User: Here are the two sequences I want to work from. The target is 4-hydroxy-tetrahydrodipicolinate reductase from Frankliniella fusca, possibly just one domain of it: MVQQQERCRRAGCRLALMAVFEEFNKKGEIIPYIKAKEISVGDVFVPIVIGKCMTKFGERLYADVNIEEVKKRLVLPKRYSDFPEGNVLMLNREIERNCPPKIKAVARCGEGFRWEMKQHGEEFDAAAAKDI
The starting binder is an antibody Fv, heavy chain then light chain: VH: DVQLQESGPSLVKPSQTLSLTCSVTGDSITSRYWSWIRKFPGNRLEYMGYVLRNGDTDYNPSLKSRISITRDTSKNQYYLDLNSVTTEDTATYYCANQATSYWGQGTLVTVSA VL: DIVLTQSPATLSVTPGNSVSLSCRASQSIGTNLHWYQQKSHESPRLLIKAASTRVSGIPSRFSGSGSGTDFTLSINSVETEDFGMYFCQQALDDIRTFGGGTKLEIK

The predicted pose of the binder on its target:
Amino acid sequence: MVQQQERCRRAGCRLALMAVFEEFNKKGEIIPYIKAKEISVGDVFVPIVIGKCMTKFGERLYADVNIEEVKKRLVLPKRYSDFPEGNVLMLNREIERNCPPKIKAVARCGEGFRWEMKQHGEEFDAAAAKDI
Amino acid sequence: DVQLQESGPSLVKPSQTLSLTCSVTGDSITSRYWSWIRKFPGNRLEYMGYVLRNGDTDYNPSLKSRISITRDTSKNQYYLDLNSVTTEDTATYYCANQATSYWGQGTLVTVSA
Amino acid sequence: DIVLTQSPATLSVTPGNSVSLSCRASQSIGTNLHWYQQKSHESPRLLIKAASTRVSGIPSRFSGSGSGTDFTLSINSVETEDFGMYFCQQALDDIRTFGGGTKLEIK
């Protein structure tokens, strides 16, 4: 029985490490980017993860979203790259708690968009996009 | 539930335009991306193109000069126009959402003199 | 230009036996691969999305695996209702492409 308890404790360790390894292996996924033509003013997206990535143009904030039943990466404009890492972690914890924020393309800004974020359960104006 | 129904002619002459209608119920035509797909004799499937929620389109490069996908939001319908058809365009045509999780029943279009 | 090659073209099986269908992509597509079933005179039916996620309502005898370029659809204990055509589809590009299909038929 001691062996079973030790194996159960190691199994718990292994399950925790398996989660770490699965997370590492998911980083190798190919996630297509959302194209500019897929975004209109008024569109609302629900992040399934928020992060930062290094691009050839510097660090960028991103949100992975489901659009037409496909996971795609929404890369946010450079002006959002100063978003603190602690806030990213906080938002990802809310997503893990099934309380994801919403982000809305509220206006065109140059070749991109100005974005607004609201917490889970808050509503945008009546022109909010339908579920995707 | 989302339902799709194709309609249009079953016979088209070579060099004419093949025109089909997809009627959508259970969802607004502006809430999703909608596509046309065809299945040739011999079971080969070809994704022809789709219309985005804002009305823009994206077409298979093999069809780009001949294909047009449009919609009428007041009728909750979208359309396929395929110009300058040949017998090689004989196929069963399906409407579907872009993700291809909902399909119409398909309509056979024969291109023949 | 992503090309999907399915093998075999035809697979004969006795009901109750298990089978595996292969789909190979000409370049890495990650897990952006879907599997469809099409029976005679029916529209295609989505079985597996994203290489391994079974769609709600699909029997558990269907499973998908693989990533990158090599993908497998497995059917454990084939039932008579499973006979028909099976297609893979790449979903990395918004203009999707399909494999040539595998016909599953009774032995």
Where does it sit?

Advisor: On a strongly charged patch. The target offers lysines (K35, K37, K72) and acids (E38, D43, E68, E69), with a small nonpolar area at I30, P32 and I67. In the heavy chain, Y33 lies against E38, I67 and E68, L52 covers K37 and E38, D58 pairs with K37, R53 pairs with D43, and A99 and S101 meet E69. In the light chain, L92 rests on I30 and P32, N32 hydrogen-bonds to the backbone of I30, and D94 pairs with K35 and K72. Residues are numbered sequentially along each chain. Everything here is computed, both the structures and how well each variant is expected to bind; nothing has been measured.

User: First round, with the starting design as the parent. Heavy D56, in CDR-H2, only grazes the target's K37. Rate D to K at heavy position 56: is it predicted to help, hurt, or be neutral?

Advisor: It helps, by prediction, and becomes the new parent. K56 now lies along K37, and nearby heavy N54 gains a hydrogen bond to S40. The longer side chain offers more contact, but it also puts two positive charges near each other, so the contacts only partly explain the gain.

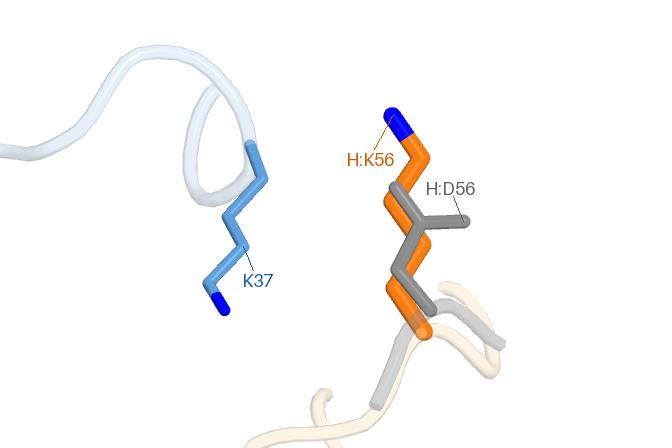
Heavy D56K beside target residue K37, with the old side chain in gray, the new one in orange and the target in blue. Here and below, any dashes link polar atoms that lie close in one sampled model; only those that persist from model to model count as bonds in the text.

User: Next, a double mutation: Y to R at heavy position 33 and L to I at light position 92. Y33 touches E38, I67 and E68, with hydrogen bonds to E38 and, through its backbone, to E68. L92 covers I30 and P32. Would you expect the pair to push affinity up or down?

Advisor: Down, according to the prediction, so the parent stays. R33 gains a salt bridge with E38 and keeps the backbone bond to E68, but it loses I67 and sits near the like-charged K72. I92 still covers I30 and P32. The lost nonpolar contact and the nearby lysine may both count against R33, though the round can't separate the two mutations.

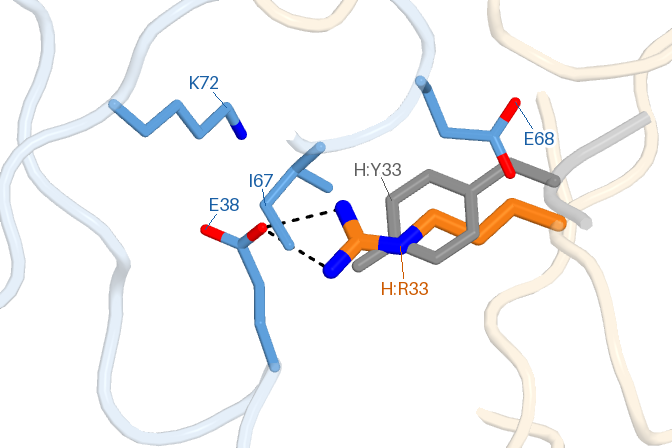
Heavy Y33R with target residues E38, I67, E68 and K72.

User: Back to heavy position 56, where K56 now lies along K37. True or false: K to L there strengthens predicted binding.

Advisor: False; binding is predicted to get weaker, and K56 stays. L56 hardly reaches K37, while heavy A99 picks up contact with E68. Leucine is shorter and uncharged, so it probably suits this polar, charged edge less well.

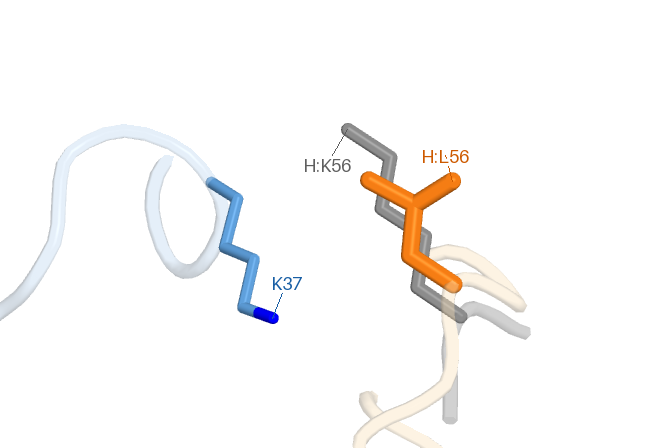
Heavy K56L with target residue K37.

User: Now light L92 alone, in CDR-L3, still resting on I30 and P32. How is predicted binding affected by L to G at position 92?

Advisor: Very negatively: this is a large predicted loss, and the mutation is dropped. G92 keeps only a faint touch on P32. With no side chain, glycine likely leaves the nonpolar area around I30 and P32 uncovered.

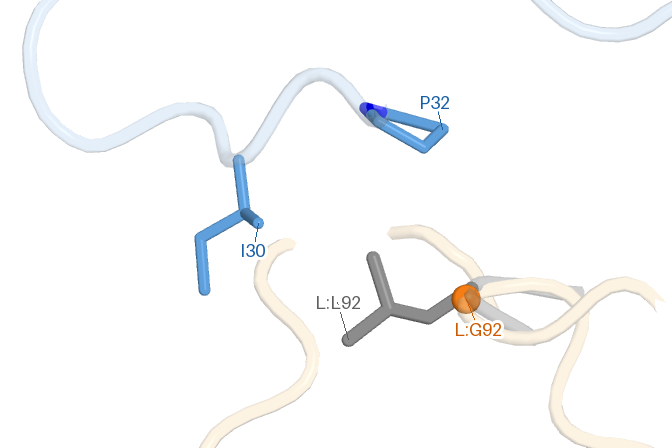
Light L92G with target residues I30 and P32.

User: Heavy D58, in CDR-H2, forms a salt bridge with K35 in the current parent. Rate D to Q at position 58: helps, hurts, or neutral?

Advisor: Hurts, by prediction, so D58 remains. Q58 hydrogen-bonds to K37 instead. Glutamine is polar but uncharged, and a hydrogen bond may not make up for losing a salt bridge among these lysines.

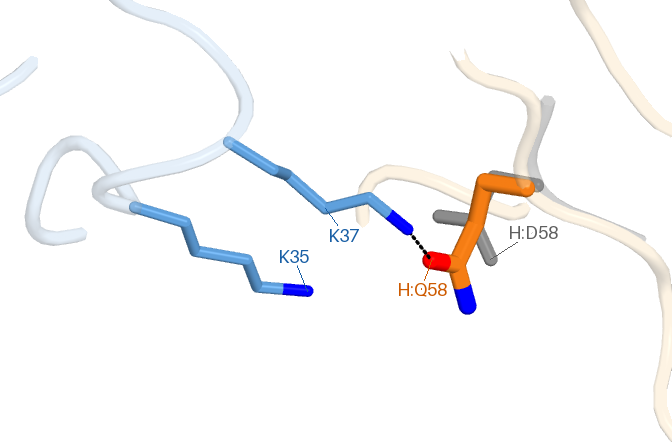
Heavy D58Q with target residues K35 and K37.

User: On the light chain, I29 in CDR-L1 has only a slight contact with I30. Does I to N at position 29 move predicted affinity up or down?

Advisor: Neither direction, it seems. The parent is unchanged. N29 has the same slight contact with I30, so swapping a nonpolar side chain for a polar one probably matters little at this margin.

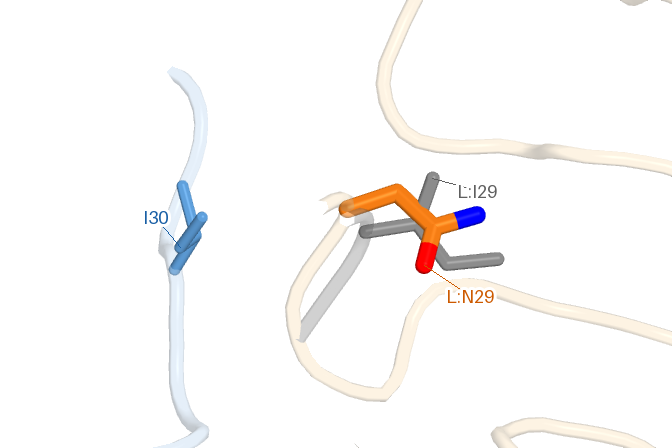
Light I29N with target residue I30.

User: Another pair: I to V at heavy position 29 and L to A at heavy position 52. I29 has no steady contact with the target, while L52 covers K37 and E38. True or false: together they strengthen predicted binding.

Advisor: True, binding is predicted to improve, and both mutations join the parent. V29 still has no steady contact. A52 touches only E38, and K56 loses its contact with K37, but heavy Y50 now packs against E38 and hydrogen-bonds to it, and N54 hydrogen-bonds to E38's backbone. A smaller residue at 52 may give these polar neighbors better access to E38, although I29V was never tested separately.

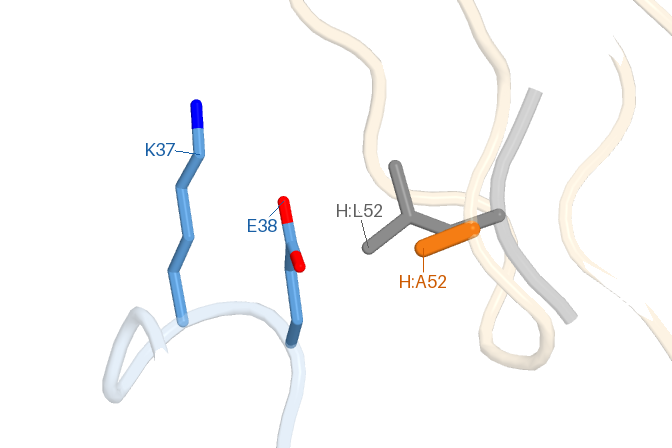
Heavy L52A with target residues K37 and E38.

User: Heavy S31 just brushes E68, and D58 still pairs with K35. How is predicted binding affected by S to A at position 31 together with D to F at position 58?

Advisor: Very negatively, with a large predicted drop, so neither is kept. A31 brushes E68 as before. F58 lies against K35, K37 and E38, but the salt bridge is gone, as are the packing of Y50 and A52 on E38 and T57's backbone hydrogen bond to K37. A bulky, uncharged ring seems a poor replacement for an acid facing lysines, though the two mutations were made together.

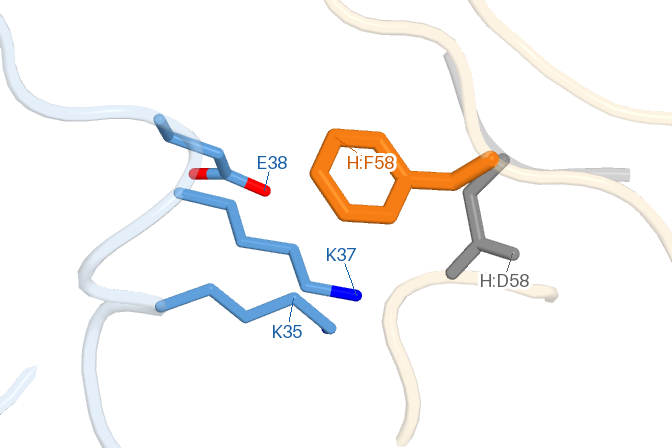
Heavy D58F with target residues K35, K37 and E38.

User: In this parent, heavy R53 forms a salt bridge with E68. Rate R to K at position 53: helps, hurts, or neutral?

Advisor: Neutral, by prediction, and R53 stays. K53 keeps the positive charge but has no steady contact with the target. That suggests the R53 salt bridge adds little here.

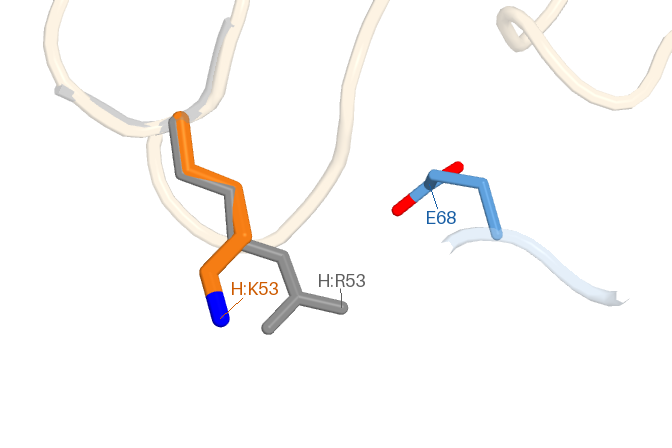
Heavy R53K with target residue E68.

User: Heavy Y50 packs against E38 and hydrogen-bonds to it. Would Y to W at position 50 push predicted affinity up or down?

Advisor: Down, and by a lot in the prediction. Y50 stays. W50 still packs against E38 but loses the hydrogen bond. Elsewhere, A52 leaves E38, A99 leaves E69 and light D94 loses its salt bridge with K72, while heavy R32 gains contact with E68. The larger tryptophan probably disturbs its surroundings as well as losing tyrosine's hydroxyl.

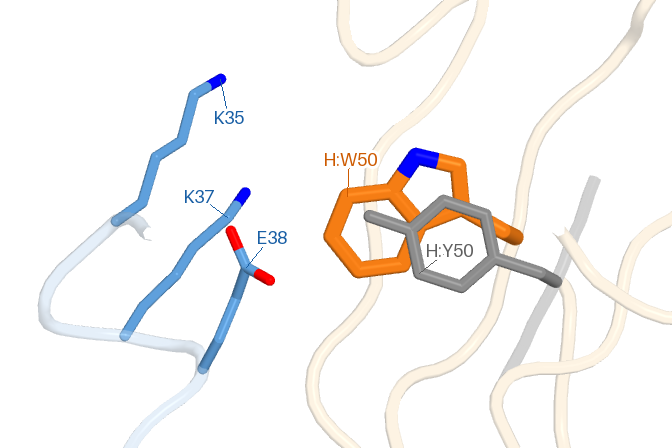
Heavy Y50W with target residues K35, K37 and E38.

User: Two light-chain mutations next: A to V at position 91, which barely meets V70, and L to M at position 92, which covers I30 and P32. True or false: the pair strengthens predicted binding.

Advisor: False; binding is predicted to be essentially unchanged, so the parent stands. V91 now packs against V70, while M92 keeps I30 but loses P32. New hydrogen bonds also appear, from heavy Y50 to K35 and from light H34 and R96 to the backbones of E69 and E68. Methionine is also nonpolar, which may be why it is tolerated, but gains and losses could be canceling out.

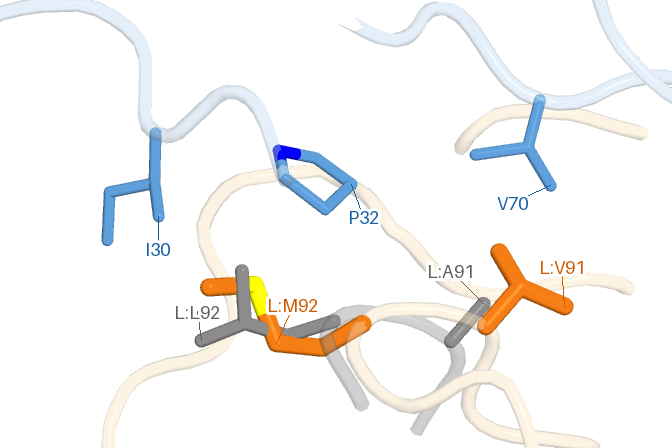
Light A91V and L92M with target residues I30, P32 and V70.

User: Staying in that loop, L92 covers I30 and P32, and D94 pairs with K35 and K72 while sitting near the like-charged E38. How is predicted binding affected by L to F at position 92 plus D to L at position 94?

Advisor: Very negatively, another large predicted loss, and the parent is kept. The model can't place either new side chain reliably, so there are no new contacts to interpret. Removing the negative charge that faces two lysines is a plausible cause, but the share due to F92 is unknown.

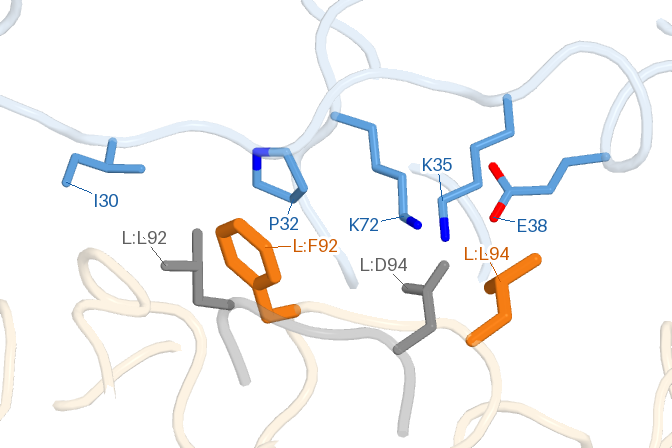
Light L92F and D94L with target residues I30, P32, K35, E38 and K72.

User: Heavy A99, in CDR-H3, packs against E68 and E69. Rate A to G at position 99: helps, hurts, or neutral?

Advisor: Helps, by prediction, and G99 enters the parent. Its backbone now hydrogen-bonds to E68. Heavy N97 also hydrogen-bonds to E68, S101 packs against E69, and light H34 hydrogen-bonds to E69's backbone, at the cost of T57's backbone bond to K37. Losing even a small side chain may let the loop settle closer to the two acids.

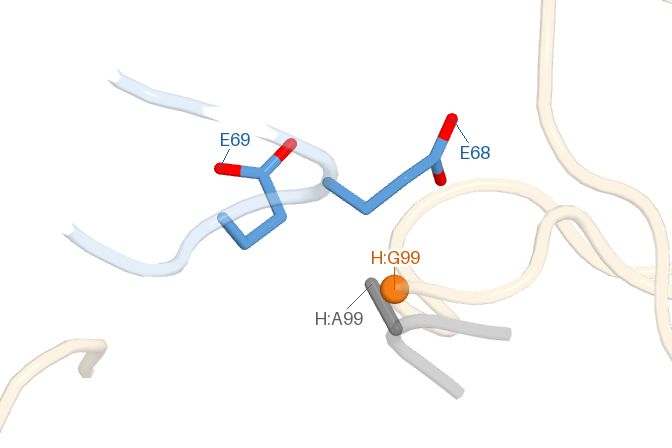
Heavy A99G with target residues E68 and E69.

User: Heavy Y33 still touches E38, I67 and E68, with its side chain bonded to E38 and its backbone to E68. Does Y to F at position 33 push predicted affinity up or down?

Advisor: Neither, as far as the prediction shows, and Y33 remains. F33 keeps E38, E68 and the backbone bond, but loses I67 and the hydrogen bond to E38; N54 also loses its bond to E38's backbone. The aromatic ring probably matters more here than the hydroxyl.

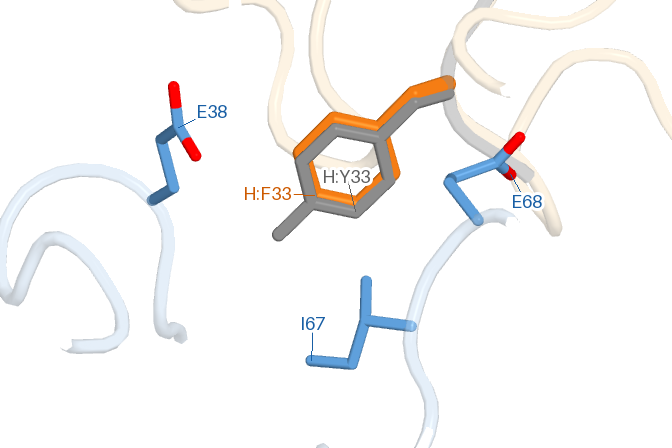
Heavy Y33F with target residues E38, I67 and E68.

User: Now T to V at heavy position 57, which only skims K37, with G to S at heavy position 99, whose backbone bonds to E68. True or false: the two strengthen predicted binding.

Advisor: False; binding is predicted to get weaker, so the parent holds. V57 gains a backbone hydrogen bond to K37, and S99 adds a side-chain bond to E68 and packing on E68 and E69. However, S101 loses its contacts with E69, and H34 its bond to E69's backbone. A side chain at 99 may crowd out those neighbors, though T57V could also contribute.

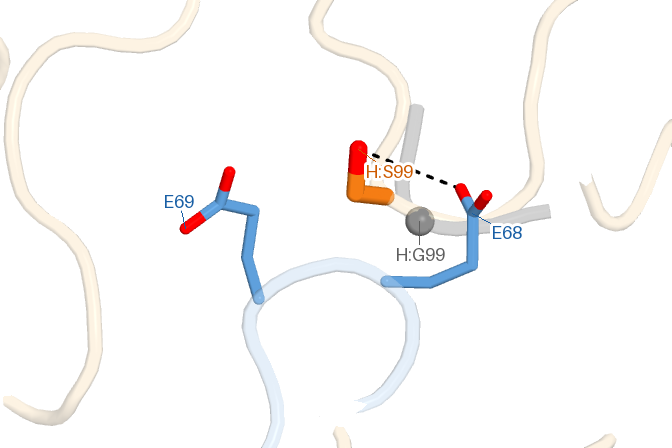
Heavy G99S with target residues E68 and E69.

User: Light N32, in CDR-L1, hydrogen-bonds to the backbone of I30. How is predicted binding affected by N to G at position 32?

Advisor: Negatively, by prediction, and N32 stays. G32 has no steady contact with the target. Glycine has no side chain to make that hydrogen bond, which probably accounts for the loss.

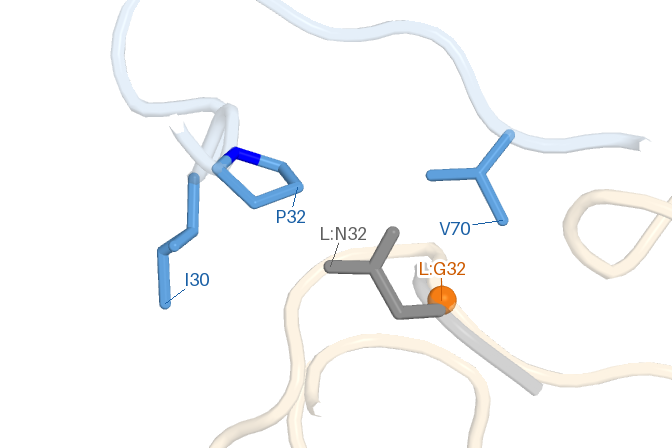
Light N32G with target residues I30, P32 and V70.

User: That was the last round. Which design comes out best?

Advisor: The parent carrying heavy I29V, L52A, D56K and A99G, which is predicted to bind far better than the starting design. Its sequence, heavy chain then light chain: VH: DVQLQESGPSLVKPSQTLSLTCSVTGDSVTSRYWSWIRKFPGNRLEYMGYVARNGKTDYNPSLKSRISITRDTSKNQYYLDLNSVTTEDTATYYCANQGTSYWGQGTLVTVSA VL: DIVLTQSPATLSVTPGNSVSLSCRASQSIGTNLHWYQQKSHESPRLLIKAASTRVSGIPSRFSGSGSGTDFTLSINSVETEDFGMYFCQQALDDIRTFGGGTKLEIK

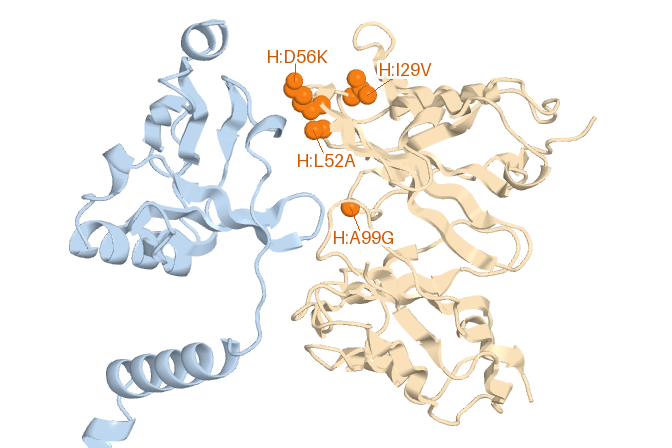
The whole final complex, with the target in pale blue, the binder in pale orange and the side chains that differ from the start as orange spheres.

User: So what does this target want from a binder?

Advisor: The predictions favor matching its charges and keeping its small nonpolar area covered. Against I30 and P32, light 92 wants a mid-sized nonpolar side chain: leucine works, methionine is tolerated alongside A91V, and glycine is very costly. Beside it, light 32 should keep an asparagine that can hydrogen-bond to I30's backbone.

Facing the lysines, heavy 58 wants an acid, since neither glutamine nor, in a paired round, phenylalanine replaces aspartate. Light D94 probably plays a similar role, but it was changed only together with L92.

Around E38, heavy 50 wants tyrosine rather than bulkier tryptophan, and heavy 33 an aromatic residue, with or without the hydroxyl. Alanine at heavy 52 looks favorable, though it arrived with I29V. Lysine at heavy 56 beat both aspartate and leucine, but those comparisons came before 52 changed, and its contact with K37 did not last.

Near E68 and E69, heavy 99 favors glycine: alanine is predicted to be weaker, and serine was too, when paired with T57V.

Avoid, then, trading the acids that face lysines for uncharged residues, stripping the side chain from light 92, or adding bulk at heavy 50 or 99. A new contact alone is no guarantee: F58 and S99 both gained some in rounds that were predicted to lose binding.